# An antibody Fv against twitching motility protein PilT

A lysine on a loop of the target, twitching motility protein PilT, lay between the chains of the starting antibody Fv, paired with aspartates from both heavy and light. All structures and binding effects described here came from computation rather than measurement.

Target sequence: MIKIIYGAKGSGKTKKIIEMANDSIAKELGDIVFIADTSRYIHEIKYQIRFTNTKESNIKSEDGFIGFIQGMQEANYDIRLFFIDGLARMIGKSIAEMKSCFDRLIQISNKTEATFVLTISEDYEKLPDFIKQFIDKKD

Starting design: VH: QVQLVQSGAEVKKPGASVKVSCKASGYNFNMYEMHWVRQAPGQGLEWMGYIRPYSGSTKYNEKFRGKATMTSDTSASTAYMELSSLRSDDTAVYYCARGDDLDTYFDYWGQGTTVTVSS VL: DIVMTQSPSTLSASVGDRVTITCKASQDISNALAWYQQKPGKAPKLLISDASTRQSGVPSRFSGSGSGTEFTLTISSLQPDDFATYFCQQQRKYKYTFGQGTKLEIK

The predicted pose of the binder on its target:
């Protein structure tokens, strides 16, 4: 499954995704990975969660990001949860330009049964249609 | 508002099969798991398994592997559970219940389907 | 398997009473516990998740507490609508086992 935490900058998305990641430890769902473009909040992440800073791993492209996820899964088939903060900053592209990356994440999620929780710094109305399929907001 | 509506009560003979349906409304069917829970007469609740409509993947309690088959039809927002080779001890109320793949509790339940197996 | 044991099996109380239902896990489940209410002929209704998180629309007289192996559901002022059977469920481990139930009878 792909799950989206959306909202404008300063809407509390980073706090929410950290809280969701830490809360998931109580549930024995599988191994947990947290991927970010900064280590600023690493002390807020519980030690049971594998934290990765993509700036330190030199990940700057969609292919690099997907390859990194697939590499982790080949090394550990028990990873069930990925929490990803700052994907647009990480790649240097808008989310609207990343349809193919999300299509690959969907394929990985379906194949491996892994859940991907991502933050996106956009209001609902500005989200691309291919992102809105992962959001349970109805008017 | 989230609603799960199950198919009606069934009376079956031993050896038959039954297919219970659970129609979902008021939410995005592809964003949640559908779980099945059994309650035998005068008994507690027992988890049977789930289906993930978005991938078609299933997970079964080992007790029900080979007994229960869980499927879904995303275009109809409907989950199904088929019970095969029915025996008298399969007599129970069967619930569908919505779950989240990050959480392990059931926030919305169908009304239940009574399956009675008698000779 | 994690065994969930509830006590008491049956509890009689009057409207306005404070009642407490206990659930004990056979092993540490952290805060991964849910409480359900089931009225006769009805499906269970989720009251509390994660030991203490009250669900939307659940009256504030319902509260949950506990961690590890011992958990409580408290109704601070019993109302006539609270006549039901209450189940705990462990949320931590595969099979997500339920307690056997506590039947709350209102005098």
């Amino acid at each position: 499954m792909i799950k989206i935490i959306y909202g404008a900058k300063g809407s509390g998305k980073t706090k929410k995704i950290i809280e969701m990641a830490n809360d998931s430890i109580a549930k024995e769902l599988g191994d947990i990975v947290f991927i970010a473009d900064t280590s600023r909040y690493i002390h807020e992440i519980k030690y049971q969660i594998r934290f990765t800073n993509t700036k330190e791993s030199n990940i700057k492209s969609e292919d690099g990001f997907i390859g990194f996820i697939q590499g982790m899964q080949e090394a550990n088939y028990d990873i069930r949860l990925f929490f990803i903060d700052g994907l647009a900053r990480m790649i240097g592209k808008s989310i609207a330009e990343m349809k193919s990356c999300f299509d690959r994440l969907i394929q990985i999620s379906n194949k491996t049964e892994a859940t991907f929780v991502l933050t996106i710094s956009e209001d609902y109305e500005k989200l691309p249609d291919f992102i809105k399929q992962f959001i349970d907001k109805k008017d | 508002q989230v609603q799960l509506v199950q198919s009606g009560a069934e009376v079956k003979k031993p050896g038959a099969s039954v297919k219970v349906s659970c129609k979902a409304s008021g939410y995005n069917f592809n964003m949640y798991e559908m779980h099945w829970v059994r309650q035998a007469p005068g008994q507690g609740l027992e988890w049977m398994g789930y289906i993930r409509p978005y991938s078609g993947s299933t997970k079964y309690n080992e007790k029900f592997r080979g007994k229960a088959t869980m499927t879904s039809d995303t275009s109809a927002s409907t989950a199904y559970m088929e019970l095969s080779s029915l025996r008298s001890d399969d007599t129970a109320v069967y619930y569908c219940a919505r779950g989240d793949d990050l959480d392990t509790y059931f926030d919305y339940w169908g009304q239940g389907t009574t399956v009675t197996v008698s000779s | 398997d994690i065994v969930m044991t509830q006590s008491p099996s049956t509890l009689s109380a009057s409207v306005g009473d404070r009642v407490t239902i206990t659930c004990k896990a056979s092993q540490d489940i952290s805060n991964a516990l849910a409480w359900y209410q089931q009225k006769p002929g009805k499906a269970p209704k989720l009251l509390i998740s994660d030991a203490s998180t009250r669900q939307s629309g659940v009256p504030s007289r319902f509260s949950g507490s506990g961690s590890g192996t011992e958990f409580t559901l408290t109704i601070s002022s019993l109302q006539p609508d609270d006549f039901a059977t209450y189940f705990c469920q462990q949320q931590r481990k595969y099979k997500y086992t339920f307690g056997q139930g506590t039947k709350l009878e209102i005098k």

That lysine was target Lys27. Binder residues are marked heavy or light and numbered sequentially along each chain, not by an antibody scheme. Each candidate was built on the running best, and only improvements were carried forward.

## The light-chain loops and heavy CDR-H1 and CDR-H3

After heavy N30W with light Q91Y/R92I, the predicted interface was far less stable. Light Gln91 had rested against target Lys27, while light Arg92 had formed a salt bridge with target Glu28 and a hydrogen bond to the Ala26 backbone. Isoleucine's side chain can do neither, which may have mattered, but this candidate could not be placed reliably on the target.

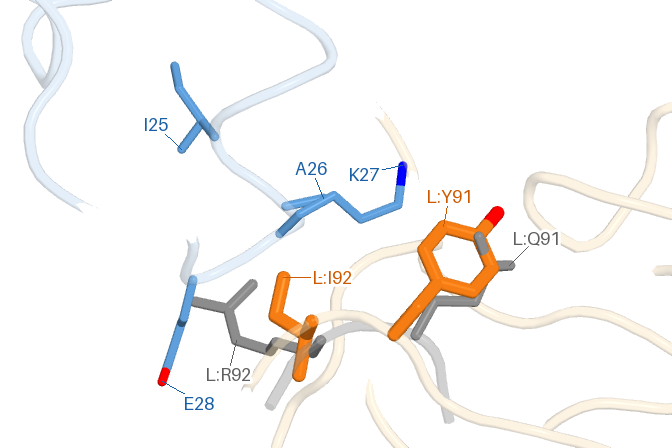
Light Q91Y/R92I is overlaid on the earlier pose near target Ala26, Lys27 and Glu28, with old side chains gray, new ones orange and target residues blue. These views use one predicted model apiece and draw its polar contacts as dashes; a bond that most other predictions lack is treated as absent in the text.

With heavy Y32H/D101F present, the binder's hold was predicted to tighten, making this the running best. Heavy His32 kept the hydrogen bond to target Asp136 and also packed against it. Heavy Phe101 traded a salt bridge with target Lys3 and contact with Thr115 for packing against Lys3 and Met20, plus a backbone hydrogen bond to Lys3. Heavy Asp103 now paired with that lysine. Added nonpolar contact may have helped, though neither mutation was tested alone.

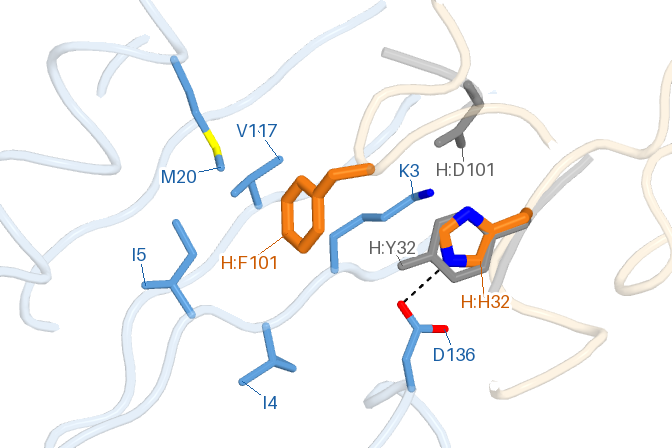
Heavy Y32H/D101F appears near target Lys3, Met20 and Asp136, with the old binder overlaid on the new pose.

As far as modelled binding went, heavy G26Q was neutral. Glycine had only grazed target Lys137, and glutamine found no lasting partner.

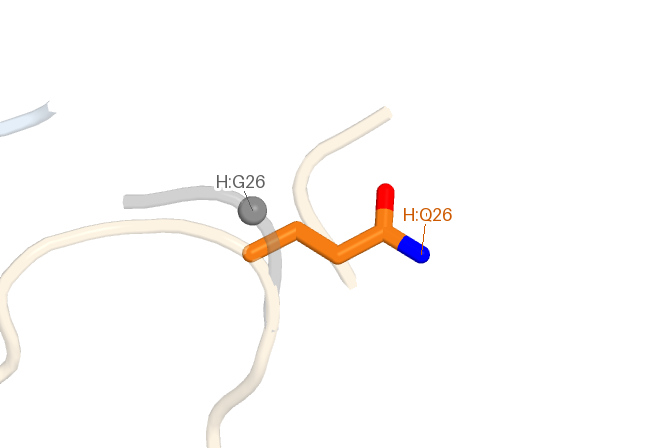
Heavy G26Q is shown with no target residue near enough to draw.

Relative to the running best, light D50Y was predicted to be strongly detrimental. Tyrosine lay against target Lys27 but could not replace the aspartate's salt bridge, a loss that apparently outweighed removing a negative charge near target Asp23. Heavy Phe101 also shifted from target Lys3 and Met20 to Leu29 and Leu81.

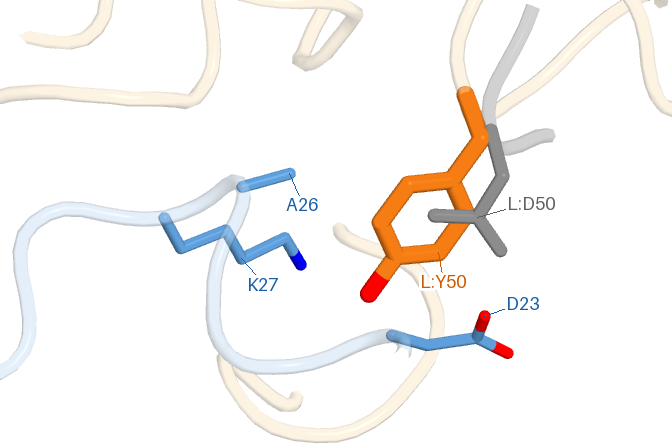
Light D50Y is shown beside target Asp23, Ala26 and Lys27.

The heavy F101V candidate was computed to bind better and became the running best. Valine gave up the contacts with target Lys3 and Met20 and settled against Met1. Meanwhile heavy Asp100 gained a salt bridge with target Lys3, and heavy Leu102 packed against target Lys3 and Leu81. The compact side chain plausibly let its neighbours seat better.

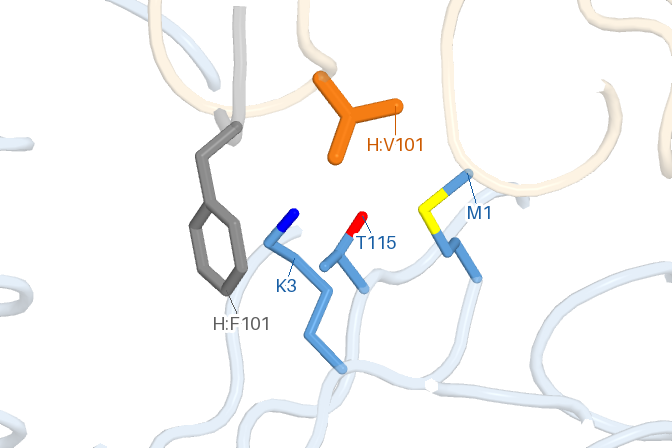
Heavy F101V appears near target Met1, Lys3 and Thr115, with the old binder overlaid on the new pose.

## Heavy CDR-H2 and the surrounding loops

The modelled interface after heavy S57P with light S30T/R92Y was much less stable. Heavy Pro57 touched target Glu113 but lacked serine's hydrogen bond, and light Thr30 drew back from target Ala26. Light Tyr92 still met that alanine, but lost the hydrogen bond to its backbone and the salt bridge to target Glu28. The polar losses were a plausible cause, though they could not be separated.

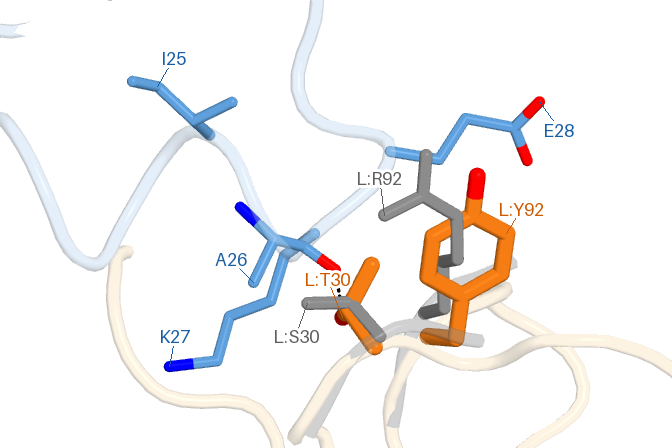
Light S30T/R92Y is shown beside target Ala26, Lys27 and Glu28.

With heavy N30F/L102I, the hold on the target was expected to loosen. Heavy residue 30 only brushed target Met1 in either form. Heavy Ile102 kept leucine's partners, added target Met20 and Phe83, and made a backbone hydrogen bond to target Lys27. These broader contacts did not explain the decline.

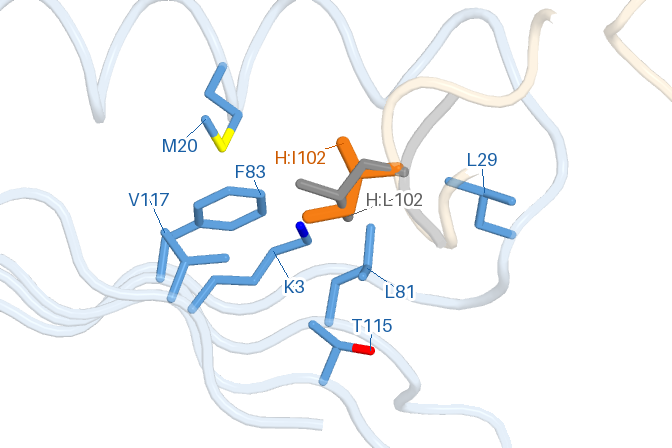
Heavy L102I is shown among target Lys3, Met20, Leu81 and Phe83.

For predicted binding, heavy Y54I with light N31M/D50Q was highly detrimental. Heavy Ile54 reached target Phe134, and light residue 31 stayed at the margin of target Ala26. Uncharged light Gln50 lost the salt bridge to target Lys27. Given the result for light D50Y, that loss was the leading suspect.

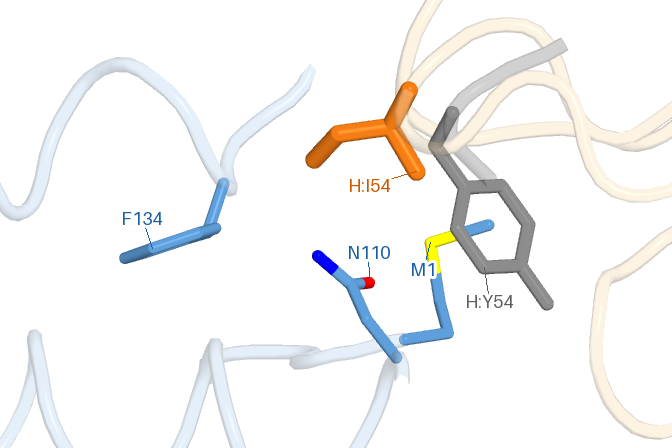
Heavy Y54I is shown near target Met1, Asn110 and Phe134.

Compared with the running best, heavy Y54F was predicted to be neutral. Tyrosine had skimmed target Asn110, whereas phenylalanine leaned on target Met1. The hydroxyl therefore seemed to contribute little.

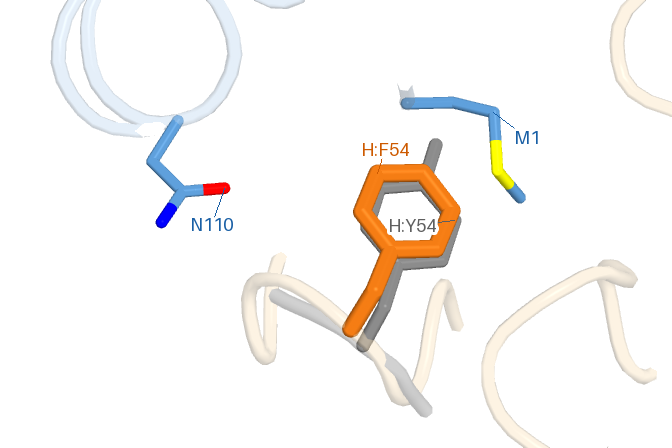
Heavy Y54F is shown near target Met1 and Asn110.

## Around target Lys27 and Lys3

The candidate carrying heavy G26Y and light A32M was computed to bind far worse. Heavy residue 26 again had no steady partner. Light Met32 touched target Ala26 and Lys27 as alanine had, but light Asp50 lost its salt bridge, and light Ser30 and Arg92 lost their packing against target Ala26. The longer side chain may have crowded its neighbours off the loop.

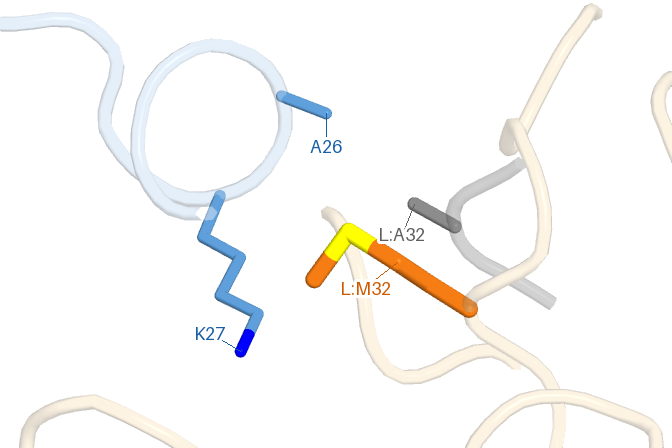
Light A32M is shown beside target Ala26 and Lys27.

After heavy G26K/D100E/D103Q, the predicted interface was about as stable as before. Heavy Lys26 found no lasting contact, heavy Glu100 preserved the salt bridge to target Lys3, and heavy Leu102 gained contact with target Phe83. Heavy Gln103 gave up the bridge to target Lys27, suggesting that this pairing mattered less than the one from light Asp50.

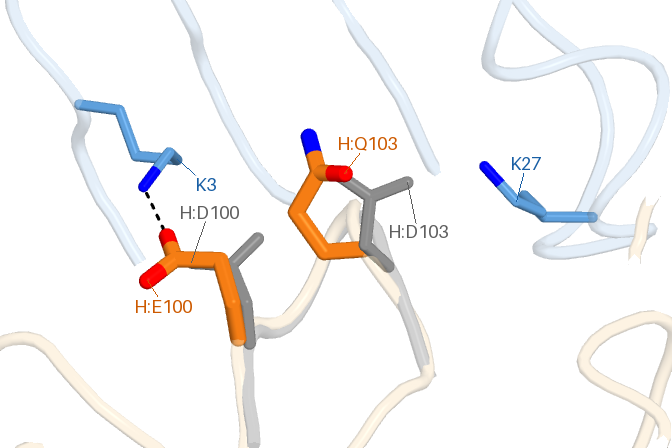
Heavy D100E/D103Q is shown with target Lys3 and Lys27.

With heavy Y54F/D103E and light Q91K present, the modelled hold loosened sharply. Heavy Phe54 again met target Met1, a change that had been neutral alone. Heavy Glu103 lost the salt bridge to target Lys27 despite keeping its charge, light Lys91 lost glutamine's packing there, and light Ser30 slipped off target Ala26. Repulsion between the lysines was a possible cause, but was not isolated.

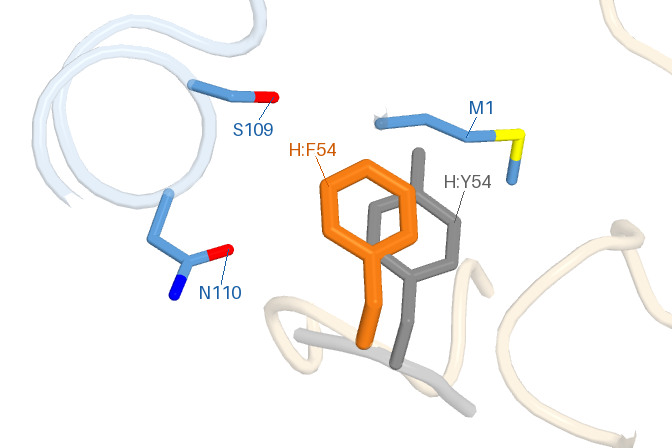
Heavy Y54F is shown with target Met1, Ser109 and Asn110.

## The target's N-terminal strand and C-terminal segment

As far as computed binding went, heavy V101L was strongly detrimental. Leucine lost valine's packing against target Met1 and scarcely reached Thr115. A new hydrogen bond from heavy Arg52 to the target Glu113 backbone did not compensate. Since both side chains are nonpolar, valine's short, beta-branched shape probably fitted better.

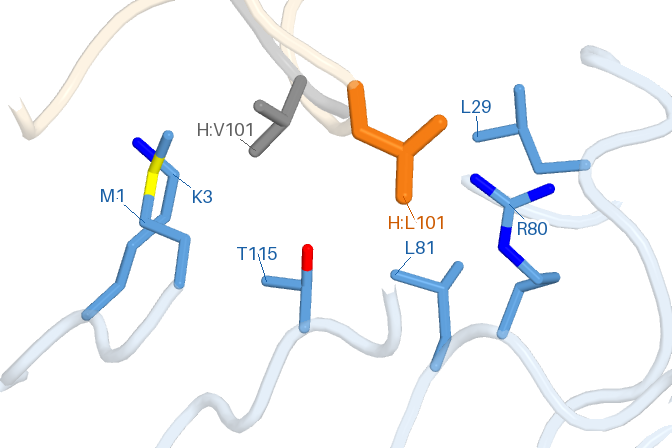
Heavy V101L is shown among target Met1, Lys3, Leu81 and Thr115.

Relative to the running best, heavy M31L/H32Y/D103L was predicted to be beneficial, and it was kept. Heavy Leu31 left methionine's contacts with target Met1 and Lys3 and lay along Phe134, Ile135 and Asp136. The restored heavy Tyr32 held target Asp136 as histidine had. Heavy Leu103 dropped the salt bridge to target Lys27 and hardly touched it. A closer fit to the C-terminal segment may have helped, but no single mutation could be credited.

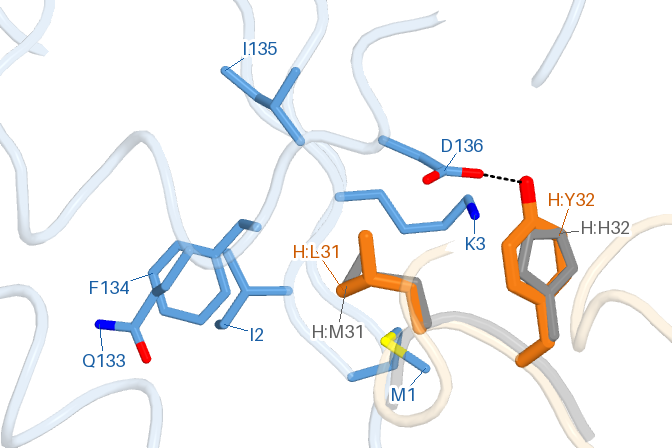
Heavy M31L/H32Y is shown near target Phe134, Ile135 and Asp136.

## The whole interface

That last candidate was the best overall. It differed from the start by heavy M31L/D101V/D103L and was predicted to bind far better, with a confidently modelled interface.

Final design: VH: QVQLVQSGAEVKKPGASVKVSCKASGYNFNLYEMHWVRQAPGQGLEWMGYIRPYSGSTKYNEKFRGKATMTSDTSASTAYMELSSLRSDDTAVYYCARGDVLLTYFDYWGQGTTVTVSS VL: DIVMTQSPSTLSASVGDRVTITCKASQDISNALAWYQQKPGKAPKLLISDASTRQSGVPSRFSGSGSGTEFTLTISSLQPDDFATYFCQQQRKYKYTFGQGTKLEIK

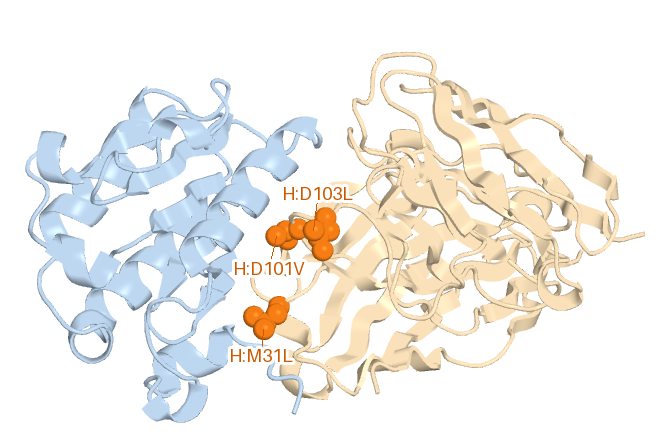
The final complex shows the target in pale blue and the binder in pale orange, with side chains that differ from the start as orange spheres.

On the target's Ala26 to Glu28 loop, the predictions favored an acid at light 50 for Lys27, an arginine at light 92 for Glu28 and the Ala26 backbone, a small residue at light 32 and an uncharged glutamine at light 91. Of these, only light 50 was tested alone.

On the target's strands, they favored an acid at heavy 100 for Lys3, valine at heavy 101 for Met1, and leucine at heavy 102 for Lys3 and Leu81. Heavy Leu31 and a hydrogen-bonding ring at heavy 32 covered target Phe134 to Asp136. Heavy 54 accepted tyrosine or phenylalanine, and heavy 103 needed no charge.

The predictions argued most directly against removing the charge at light 50 or placing leucine at heavy 101. More tentatively, they argued against replacing light Arg92, enlarging light Ala32 or putting a positive charge at light 91.